Q: The target is a hemerythrin-like domain-containing protein from a Rhodocyclaceae bacterium: MSASSTPTDRDALRRGIANLDDQHAQIASLAREAEYLARAGYTPALHRLLNELSLRLKEHFDDEEALLEALDYEQLAHHSEAHLALIENLAELLMGVTRGAAAALDVQRFISSQLTAHFLSGDAAVDSFFQRVLHHT

The starting design is a 63-residue minibinder: MKNLIKLFIEYVEKFLFLIKSSGNEKEREDIYFIFIEMLKFLYYVYIYKIKVFRYRRKKRKKQ

Predicted complex (target, then binder):
Amino acid sequence: MSASSTPTDRDALRRGIANLDDQHAQIASLAREAEYLARAGYTPALHRLLNELSLRLKEHFDDEEALLEALDYEQLAHHSEAHLALIENLAELLMGVTRGAAAALDVQRFISSQLTAHFLSGDAAVDSFFQRVLHHT
Amino acid sequence: MKNLIKLFIEYVEKFLFLIKSSGNEKEREDIYFIFIEMLKFLYYVYIYKIKVFRYRRKKRKKQ
Repeated sequence: MSASSTPTDRDALRRGIANLDDQHAQIASLAREAEYLARAGYTPALHRLLNELSLRLKEHFDDEEALLEALDYEQLAHHSEAHLALIENLAELLMGVTRGAAAALDVQRFISSQLTAHFLSGDAAVDSFFQRVLHHT
Repeated sequence: MKNLIKLFIEYVEKFLFLIKSSGNEKEREDIYFIFIEMLKFLYYVYIYKIKVFRYRRKKRKKQ
């Protein structure tokens, strides 16, 4: 039900989607920086960057799910399970950084295997859903 | 959350060691900041689990 059908409602939805896209760009930039810094091993700069990444992911997932819930997205439970797995893995990563050099490899694996995969596959389905709502007949 | 609890306990032990072995106030402030942000993030993970459970219940009622 909750899908927008008026010009003003569509404009609000477009603004919400644009905000999510800006967050994606910000997250992608942070992820590239973290992957680069991780090559040098554990550093305070890497740890601060990973903390910033966690804040941007929290903000993004909260905003995305609020919008998806308002639009009654049928796959929300499944999509949110993928988000939960990512934030659990990131929490383990952040706590593991204090273990030393092994944590740098774990950073690279998280970004290349888990985070990137989610944005390629999970976000594609959500993007398709948003386009259907915007163009609903 | 069971793995995160065990990891958190180990993390607290490392945090206390880092504080005791820190040589300057700025370094200690950074360590405290990182620890507080980790606590906030773990709380977020816990709340997120509850949210996922709520989505699952909502889906089943619709079916």

How does it sit?

A: Binder helix 1 rests near target Met95, while helix 2 runs across target Leu94, Ile87 and Leu84 toward an acidic patch. All structures and binding outcomes here are computed, not measured.

Q: Binder Tyr11 touches target Met95 and Thr98, Leu42 grazes target Met95, and Val45 meets target Ile87. Would I regret ordering Tyr11→Phe/Leu42→Phe/Val45→Ile?

A: Not really; predicted binding is about the same. Ile45 adds target Glu88 while Phe11 loses target Thr98, perhaps an even trade. The starting design remains the parent.

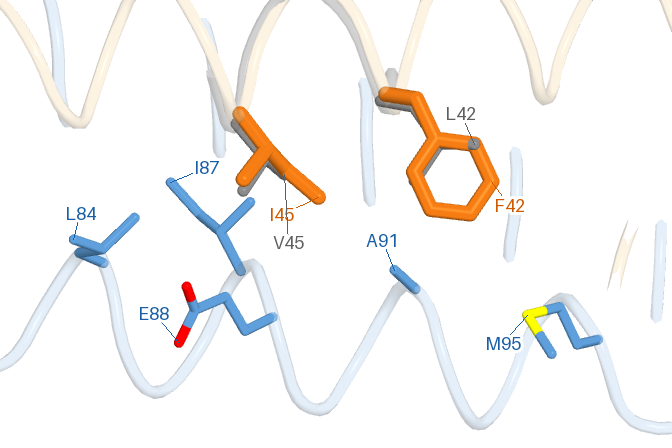
Val45→Ile/Leu42→Phe near target Ile87 and Met95, with old side chains gray, new ones orange and target residues blue. Throughout, dashed lines are the polar contacts of just the one model drawn; the text counts only contacts that most of the models share.

Q: Binder Lys14 touches target Thr98, and Phe41 spans target Ser54, Ile87, Leu90, Ala91 and Leu94. Does Lys14→Asn/Phe41→Ile/Val45→Ala enhance binding?

A: No, modelled binding is essentially unaltered, so the parent stays. The smaller side chains retreat from target Ile87, but new helix 1 contacts, including Asn14 against target Met95, may compensate.

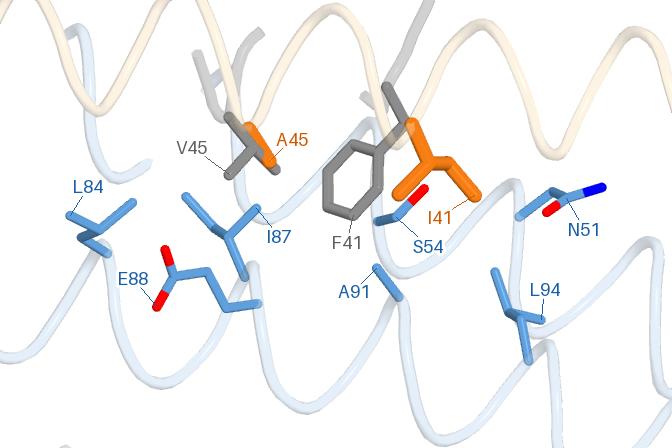
Phe41→Ile/Val45→Ala near target Ser54, Ile87 and Leu94.

Q: Binder Tyr44 lies against target Lys58 and Ile87 and hydrogen-bonds to target Asp62. How does Tyr44→Phe/Val45→Thr alter recognition?

A: Predicted recognition worsens. Phe44 lacks the hydroxyl for that bond, a plausible cost, though Thr45 also brings a polar group beside target Ile87.

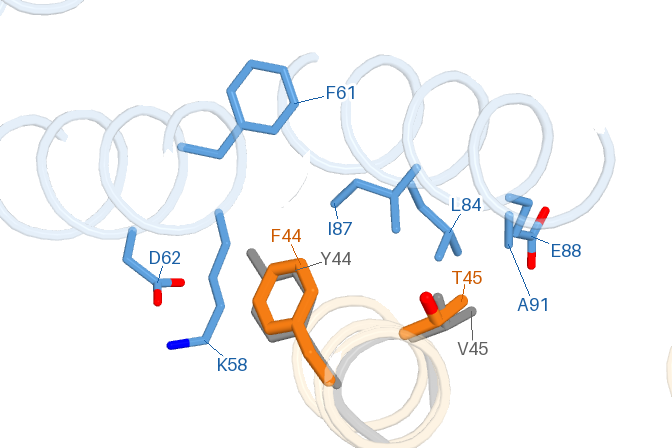
Tyr44→Phe/Val45→Thr near target Lys58, Asp62 and Ile87.

Q: Binder Asn3 and Asp30 only brush target Glu92 and Arg48, respectively. Is Asn3→Arg/Asp30→Glu/Phe41→Leu bad news for binding?

A: No, the prediction is good news, and this becomes the parent. Arg3 and Glu30 form salt bridges with those two residues. Longer, complementary side chains probably help, although Leu41 touches less than the ring it replaces.

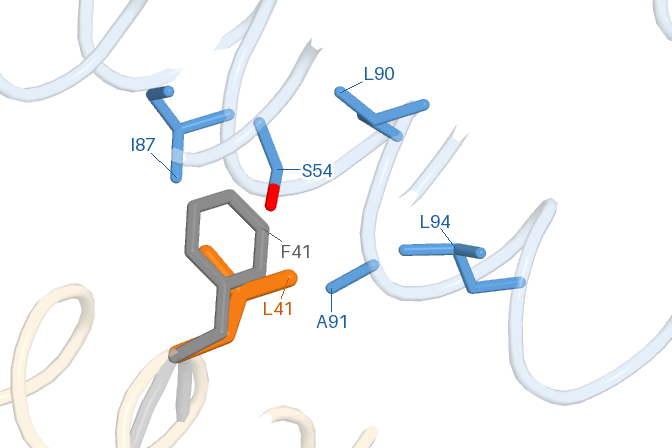
Phe41→Leu near target Ser54, Ala91 and Leu94.

Q: Binder Leu7 rests on target Glu92 and Met95, and Val45 now only skims the target. Would I regret Leu7→Met/Val45→Ala?

A: Probably; computed binding gets worse. Met7 keeps both partners and adds target Ala91, while Ala45 stays marginal, so the contacts don't explain the decline.

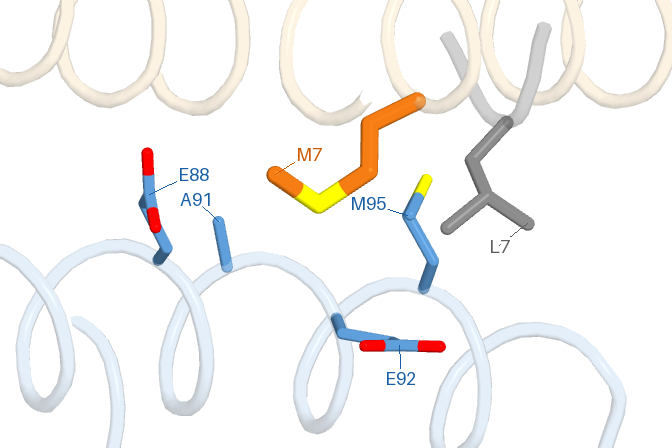
Leu7→Met near target Ala91, Glu92 and Met95.

Q: Binder Glu37 touches target Asn51, and Met38 covers target Leu94 and Met95. Does Glu37→Asp/Met38→Val enhance binding?

A: Yes, it is predicted to, and both changes carry forward. Those contacts persist, Asp37 hydrogen-bonds to target His47, and binder Leu41 reaches target Leu90 and Leu94. Shorter side chains may let the helix settle closer.

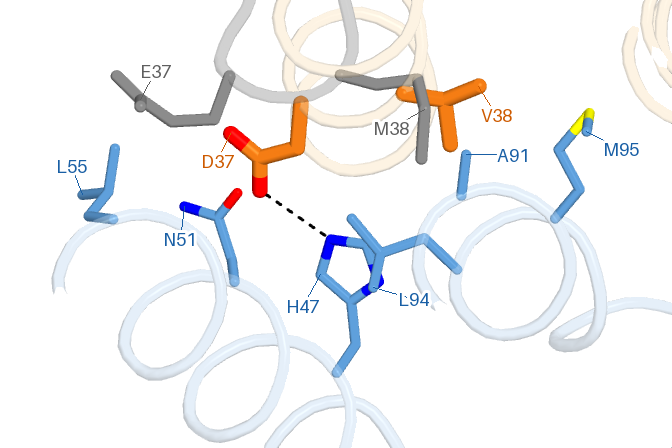
Glu37→Asp/Met38→Val near target His47, Asn51 and Leu94.

Q: Binder Ile34 meets target His47, and Tyr48 hydrogen-bonds to target Glu65 and His83 while touching target Leu84 and Ile87. How does Lys14→Ala/Ile34→Gln/Tyr48→Ile alter recognition?

A: Modelled recognition improves, making this the parent. Ala14 leaves the interface, Gln34 keeps target His47, and Ile48 retains only the hydrophobic contacts. Binder Tyr44 gains a hydrogen bond to the backbone of target Lys58, perhaps because its smaller neighbour makes room.

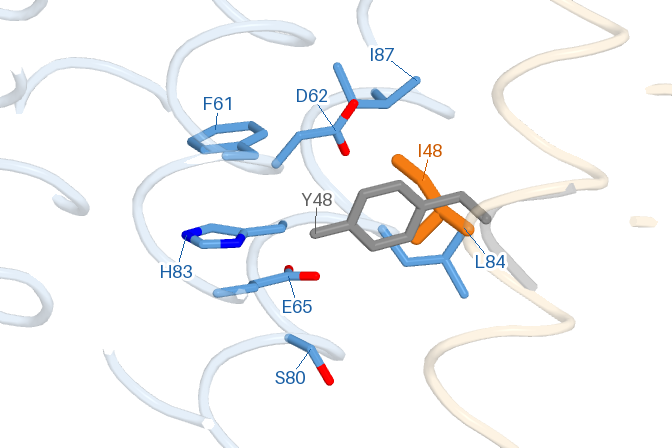
Tyr48→Ile near target Glu65, His83, Leu84 and Ile87.

Q: The binder's own Lys58 pairs with target Glu69, and Tyr44 hydrogen-bonds to target Lys58 and Asp62. Is Tyr11→Phe/Tyr44→Leu/Lys58→Gly bad news?

A: Yes, predicted binding weakens. Leu44 touches target Lys58 but makes neither hydrogen bond, and Gly58 forfeits the salt bridge. Either loss could matter, as could glycine's tendency to loosen helices.

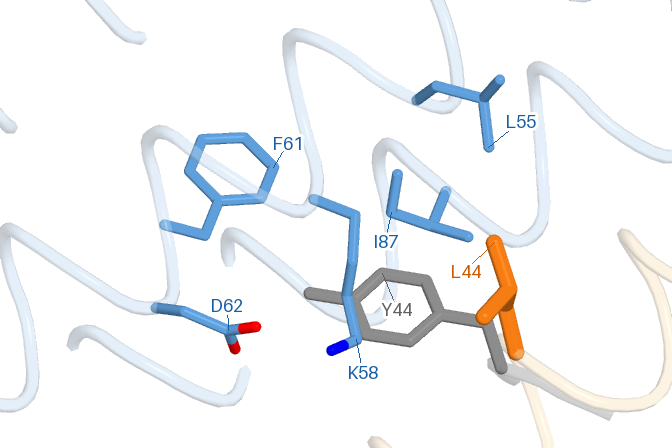
Tyr44→Leu near target Lys58, Asp62 and Ile87.

Q: Binder Glu10 grazes target Arg99, and Ile48 sits on target Leu84 and Ile87. Would I regret Glu10→Ser/Tyr44→Leu/Ile48→Asp?

A: Probably; binding is expected to worsen. Ser10 stays peripheral, and Leu44 again loses the hydrogen bonds. Asp48 pairs with target Lys58 but abandons the hydrophobic patch and approaches target Asp62, which likely repels it.

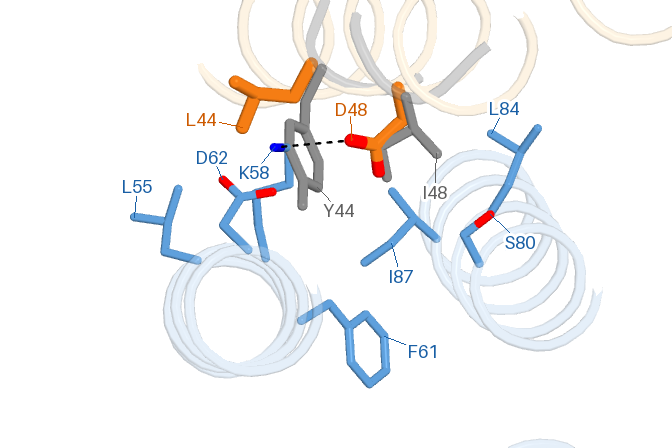
Tyr44→Leu/Ile48→Asp near target Lys58, Asp62 and Leu84.

Q: Binder Tyr11 still touches target Met95 and Thr98, and Leu18 hardly reaches the latter. Does Tyr11→Phe/Leu18→Asp enhance binding?

A: No, computed binding is about level, and the parent stays. Phe11 keeps both partners and adds target Arg99, while Asp18 makes no lasting contact. The tyrosine hydroxyl seems dispensable in this combination.

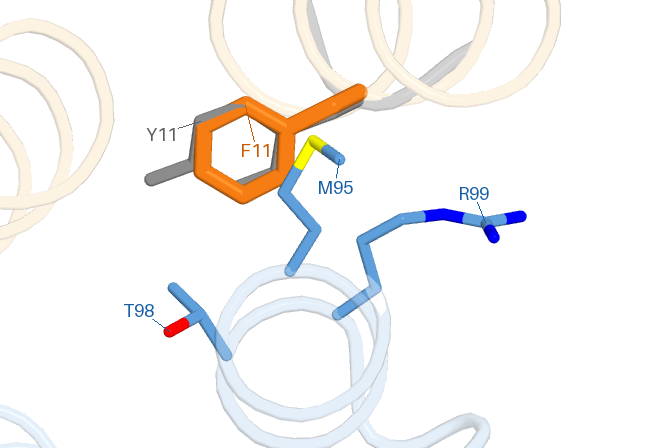
Tyr11→Phe near target Met95, Thr98 and Arg99.

Q: Binder Leu42 now leans on target Met95. How does Leu18→Tyr/Leu42→Gln/Tyr44→Phe alter recognition?

A: Predicted recognition worsens sharply. Phe44 touches target Leu55 and Lys58 without hydrogen bonds, Gln42 largely releases target Met95, and Tyr18 only brushes target Arg99. The polar and hydrophobic losses may compound.

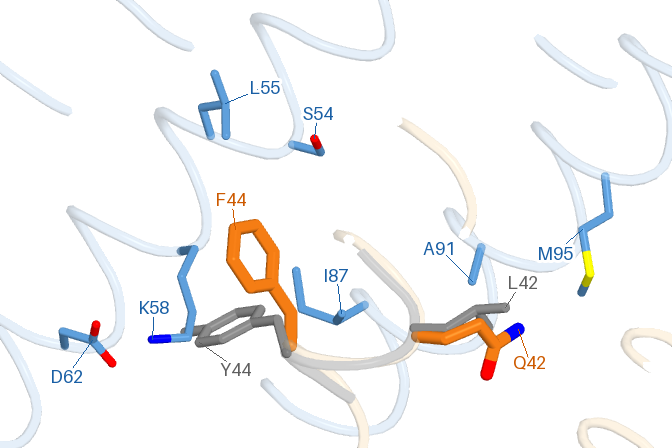
Tyr44→Phe/Leu42→Gln near target Lys58, Asp62 and Met95.

Q: Binder Val52 nestles against target Ser80, Glu81 and Leu84, and Lys62 pairs with target Asp72. Is Val52→Gln/Lys62→His bad news?

A: Yes, very bad news for modelled binding. Gln52 hydrogen-bonds to the backbone of target Ser80, but His62 loses the salt bridge. Binder Leu41, Tyr44 and Ile48 also shed contacts, suggesting a disturbed fit along the helix.

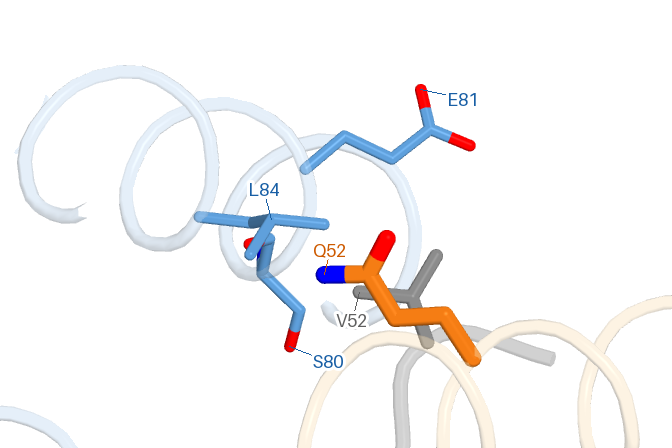
Val52→Gln near target Ser80, Glu81 and Leu84.

Q: Binder Val45 now contacts target Ile87 and Glu88. Would I regret Tyr11→Phe/Val45→Ile?

A: Probably; predicted binding gets much worse. Ile45 keeps both partners, but helix 1 loses some contact with target Glu92, Met95 and Thr98. Similar losses are tolerated when these changes accompany Leu42→Phe in the starting design, so the contacts don't explain so large a drop.

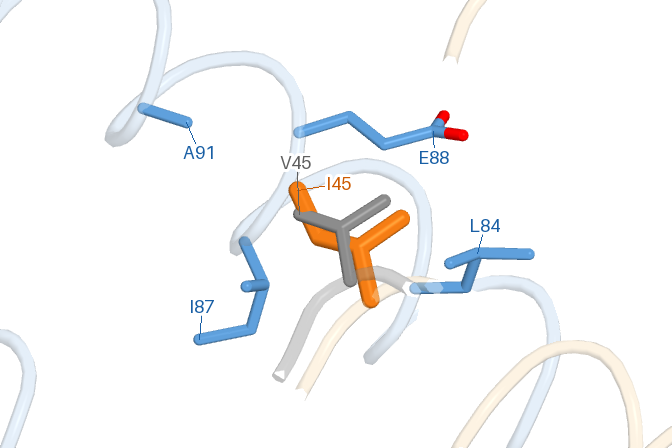
Val45→Ile near target Ile87 and Glu88.

Q: Binder Leu4 lies against target Glu92 and Met95. Does Leu4→Arg/Leu42→Phe/Val45→Arg enhance binding?

A: No, it reduces computed binding. Arg4 and Arg45 form salt bridges with target Glu92 and Glu88, respectively, and Phe42 adds target Ala91. The new charge pairs may not repay position 4's lost hydrophobic packing.

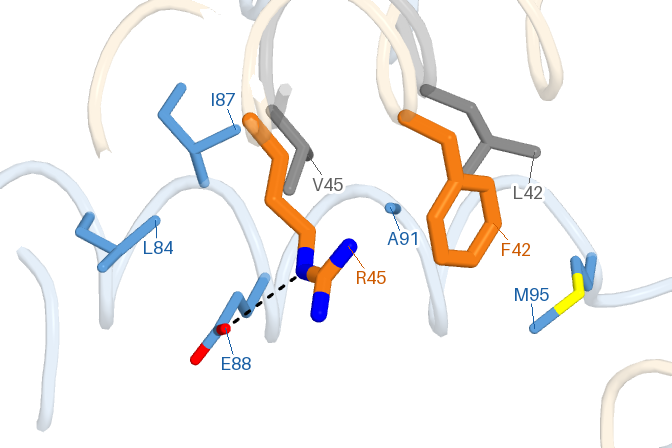
Val45→Arg/Leu42→Phe near target Glu88, Ala91 and Met95.

Q: Binder Arg54 forms a salt bridge with target Glu69. How does Tyr11→Phe/Arg54→Asn alter recognition?

A: Recognition is predicted to worsen. Short, neutral Asn54 loses the bridge, but Phe11 also lets go of target Thr98, so either change could be responsible.

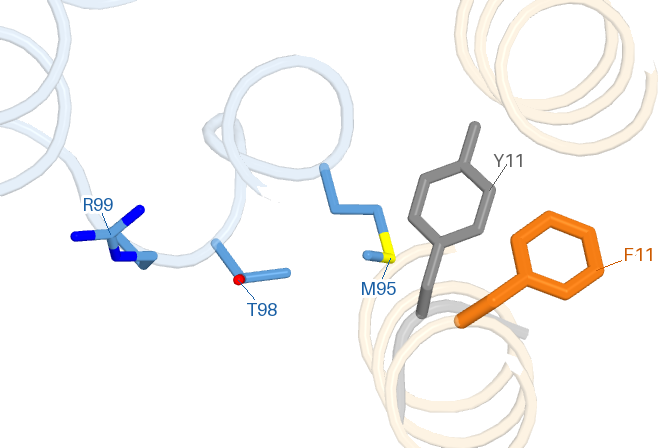
Tyr11→Phe near target Met95 and Thr98.

Q: Binder Glu30 pairs with target Arg48, and Tyr55 hydrogen-bonds to target Glu65 while covering target Leu76, Ala77 and Ser80. Is Glu30→Gln/Tyr44→Gln/Tyr55→Leu bad news?

A: Yes, modelled binding falls. Gln44 hydrogen-bonds to target Lys58, but the changed positions lose their links to target Arg48, Asp62 and Glu65. Leu55 keeps only target Leu76 and Ala77. The missing polar links probably contribute.

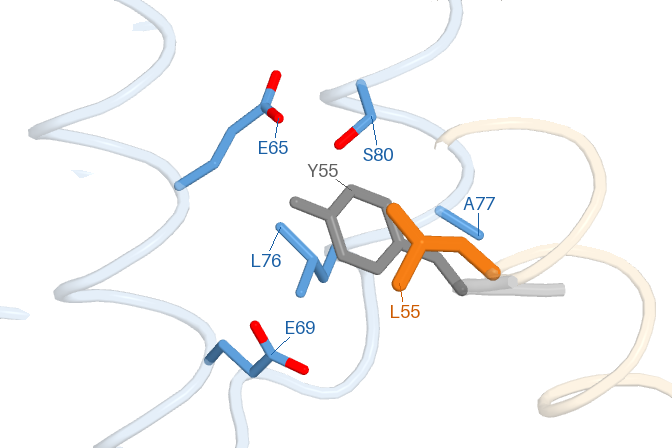
Tyr55→Leu near target Glu65, Leu76 and Ala77.

Q: Binder Lys51, between Ile48 and Tyr55, pairs with target Asp62. Would I regret Ile48→Trp/Lys51→Arg/Tyr55→Lys?

A: Probably; expected binding gets worse. Arg51 keeps the bridge, Lys55 pairs with target Glu65, and Trp48 spreads onto target Phe61 and His83. Yet binder Tyr44 loses its bond to the target backbone, possibly crowded by tryptophan.

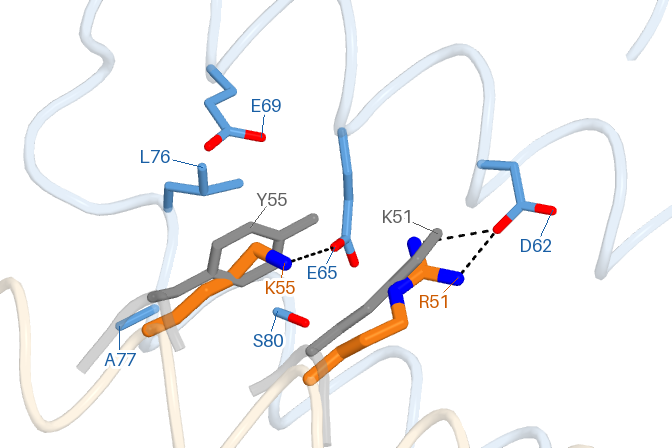
Tyr55→Lys/Lys51→Arg near target Asp62, Glu65 and Leu76.

Q: Which design comes out best?

A: The one combining Asn3→Arg/Asp30→Glu/Phe41→Leu, Glu37→Asp/Met38→Val and Lys14→Ala/Ile34→Gln/Tyr48→Ile. Its predicted binding is far better than the starting design's, with a confidently modelled interface.

Its sequence is: MKRLIKLFIEYVEAFLFLIKSSGNEKEREEIYFQFIDVLKLLYYVYIIKIKVFRYRRKKRKKQ

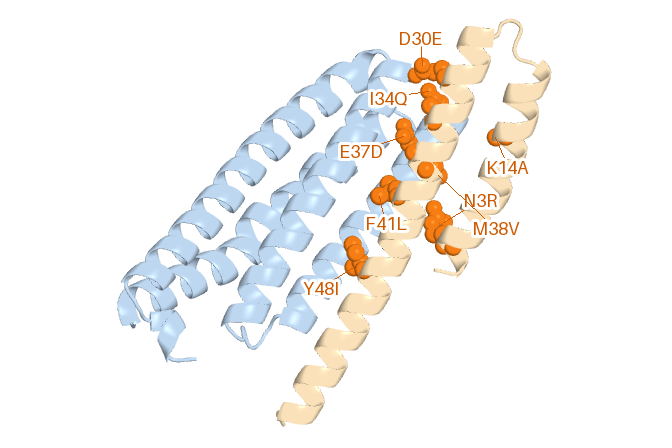
The final complex, with the target pale blue, the binder pale orange and side chains that differ from the start as orange spheres.

Q: What does this target want from a binder?

A: The changes come in groups, so individual roles are inferred. The predictions favor compact hydrophobic side chains, binder Val38, Leu41, Val45, Ile48 and Val52, along the target's Leu84-to-Met95 face, with binder Leu4 and Leu42 against target Met95. They also favor binder Tyr44, whose ring packs while its hydroxyl can hydrogen-bond; every variant replacing it fares worse.

Around that core they favor complementary polar groups: binder Arg3, Glu30, Asp37 and Tyr55 facing target Glu92, Arg48, His47 and Glu65, respectively, and positive charges at binder positions 51, 54, 58 and 62 along the acidic patch. They argue against aspartate or tryptophan at binder position 48, and against trading hydrophobic packing for charge, even when a new salt bridge appears.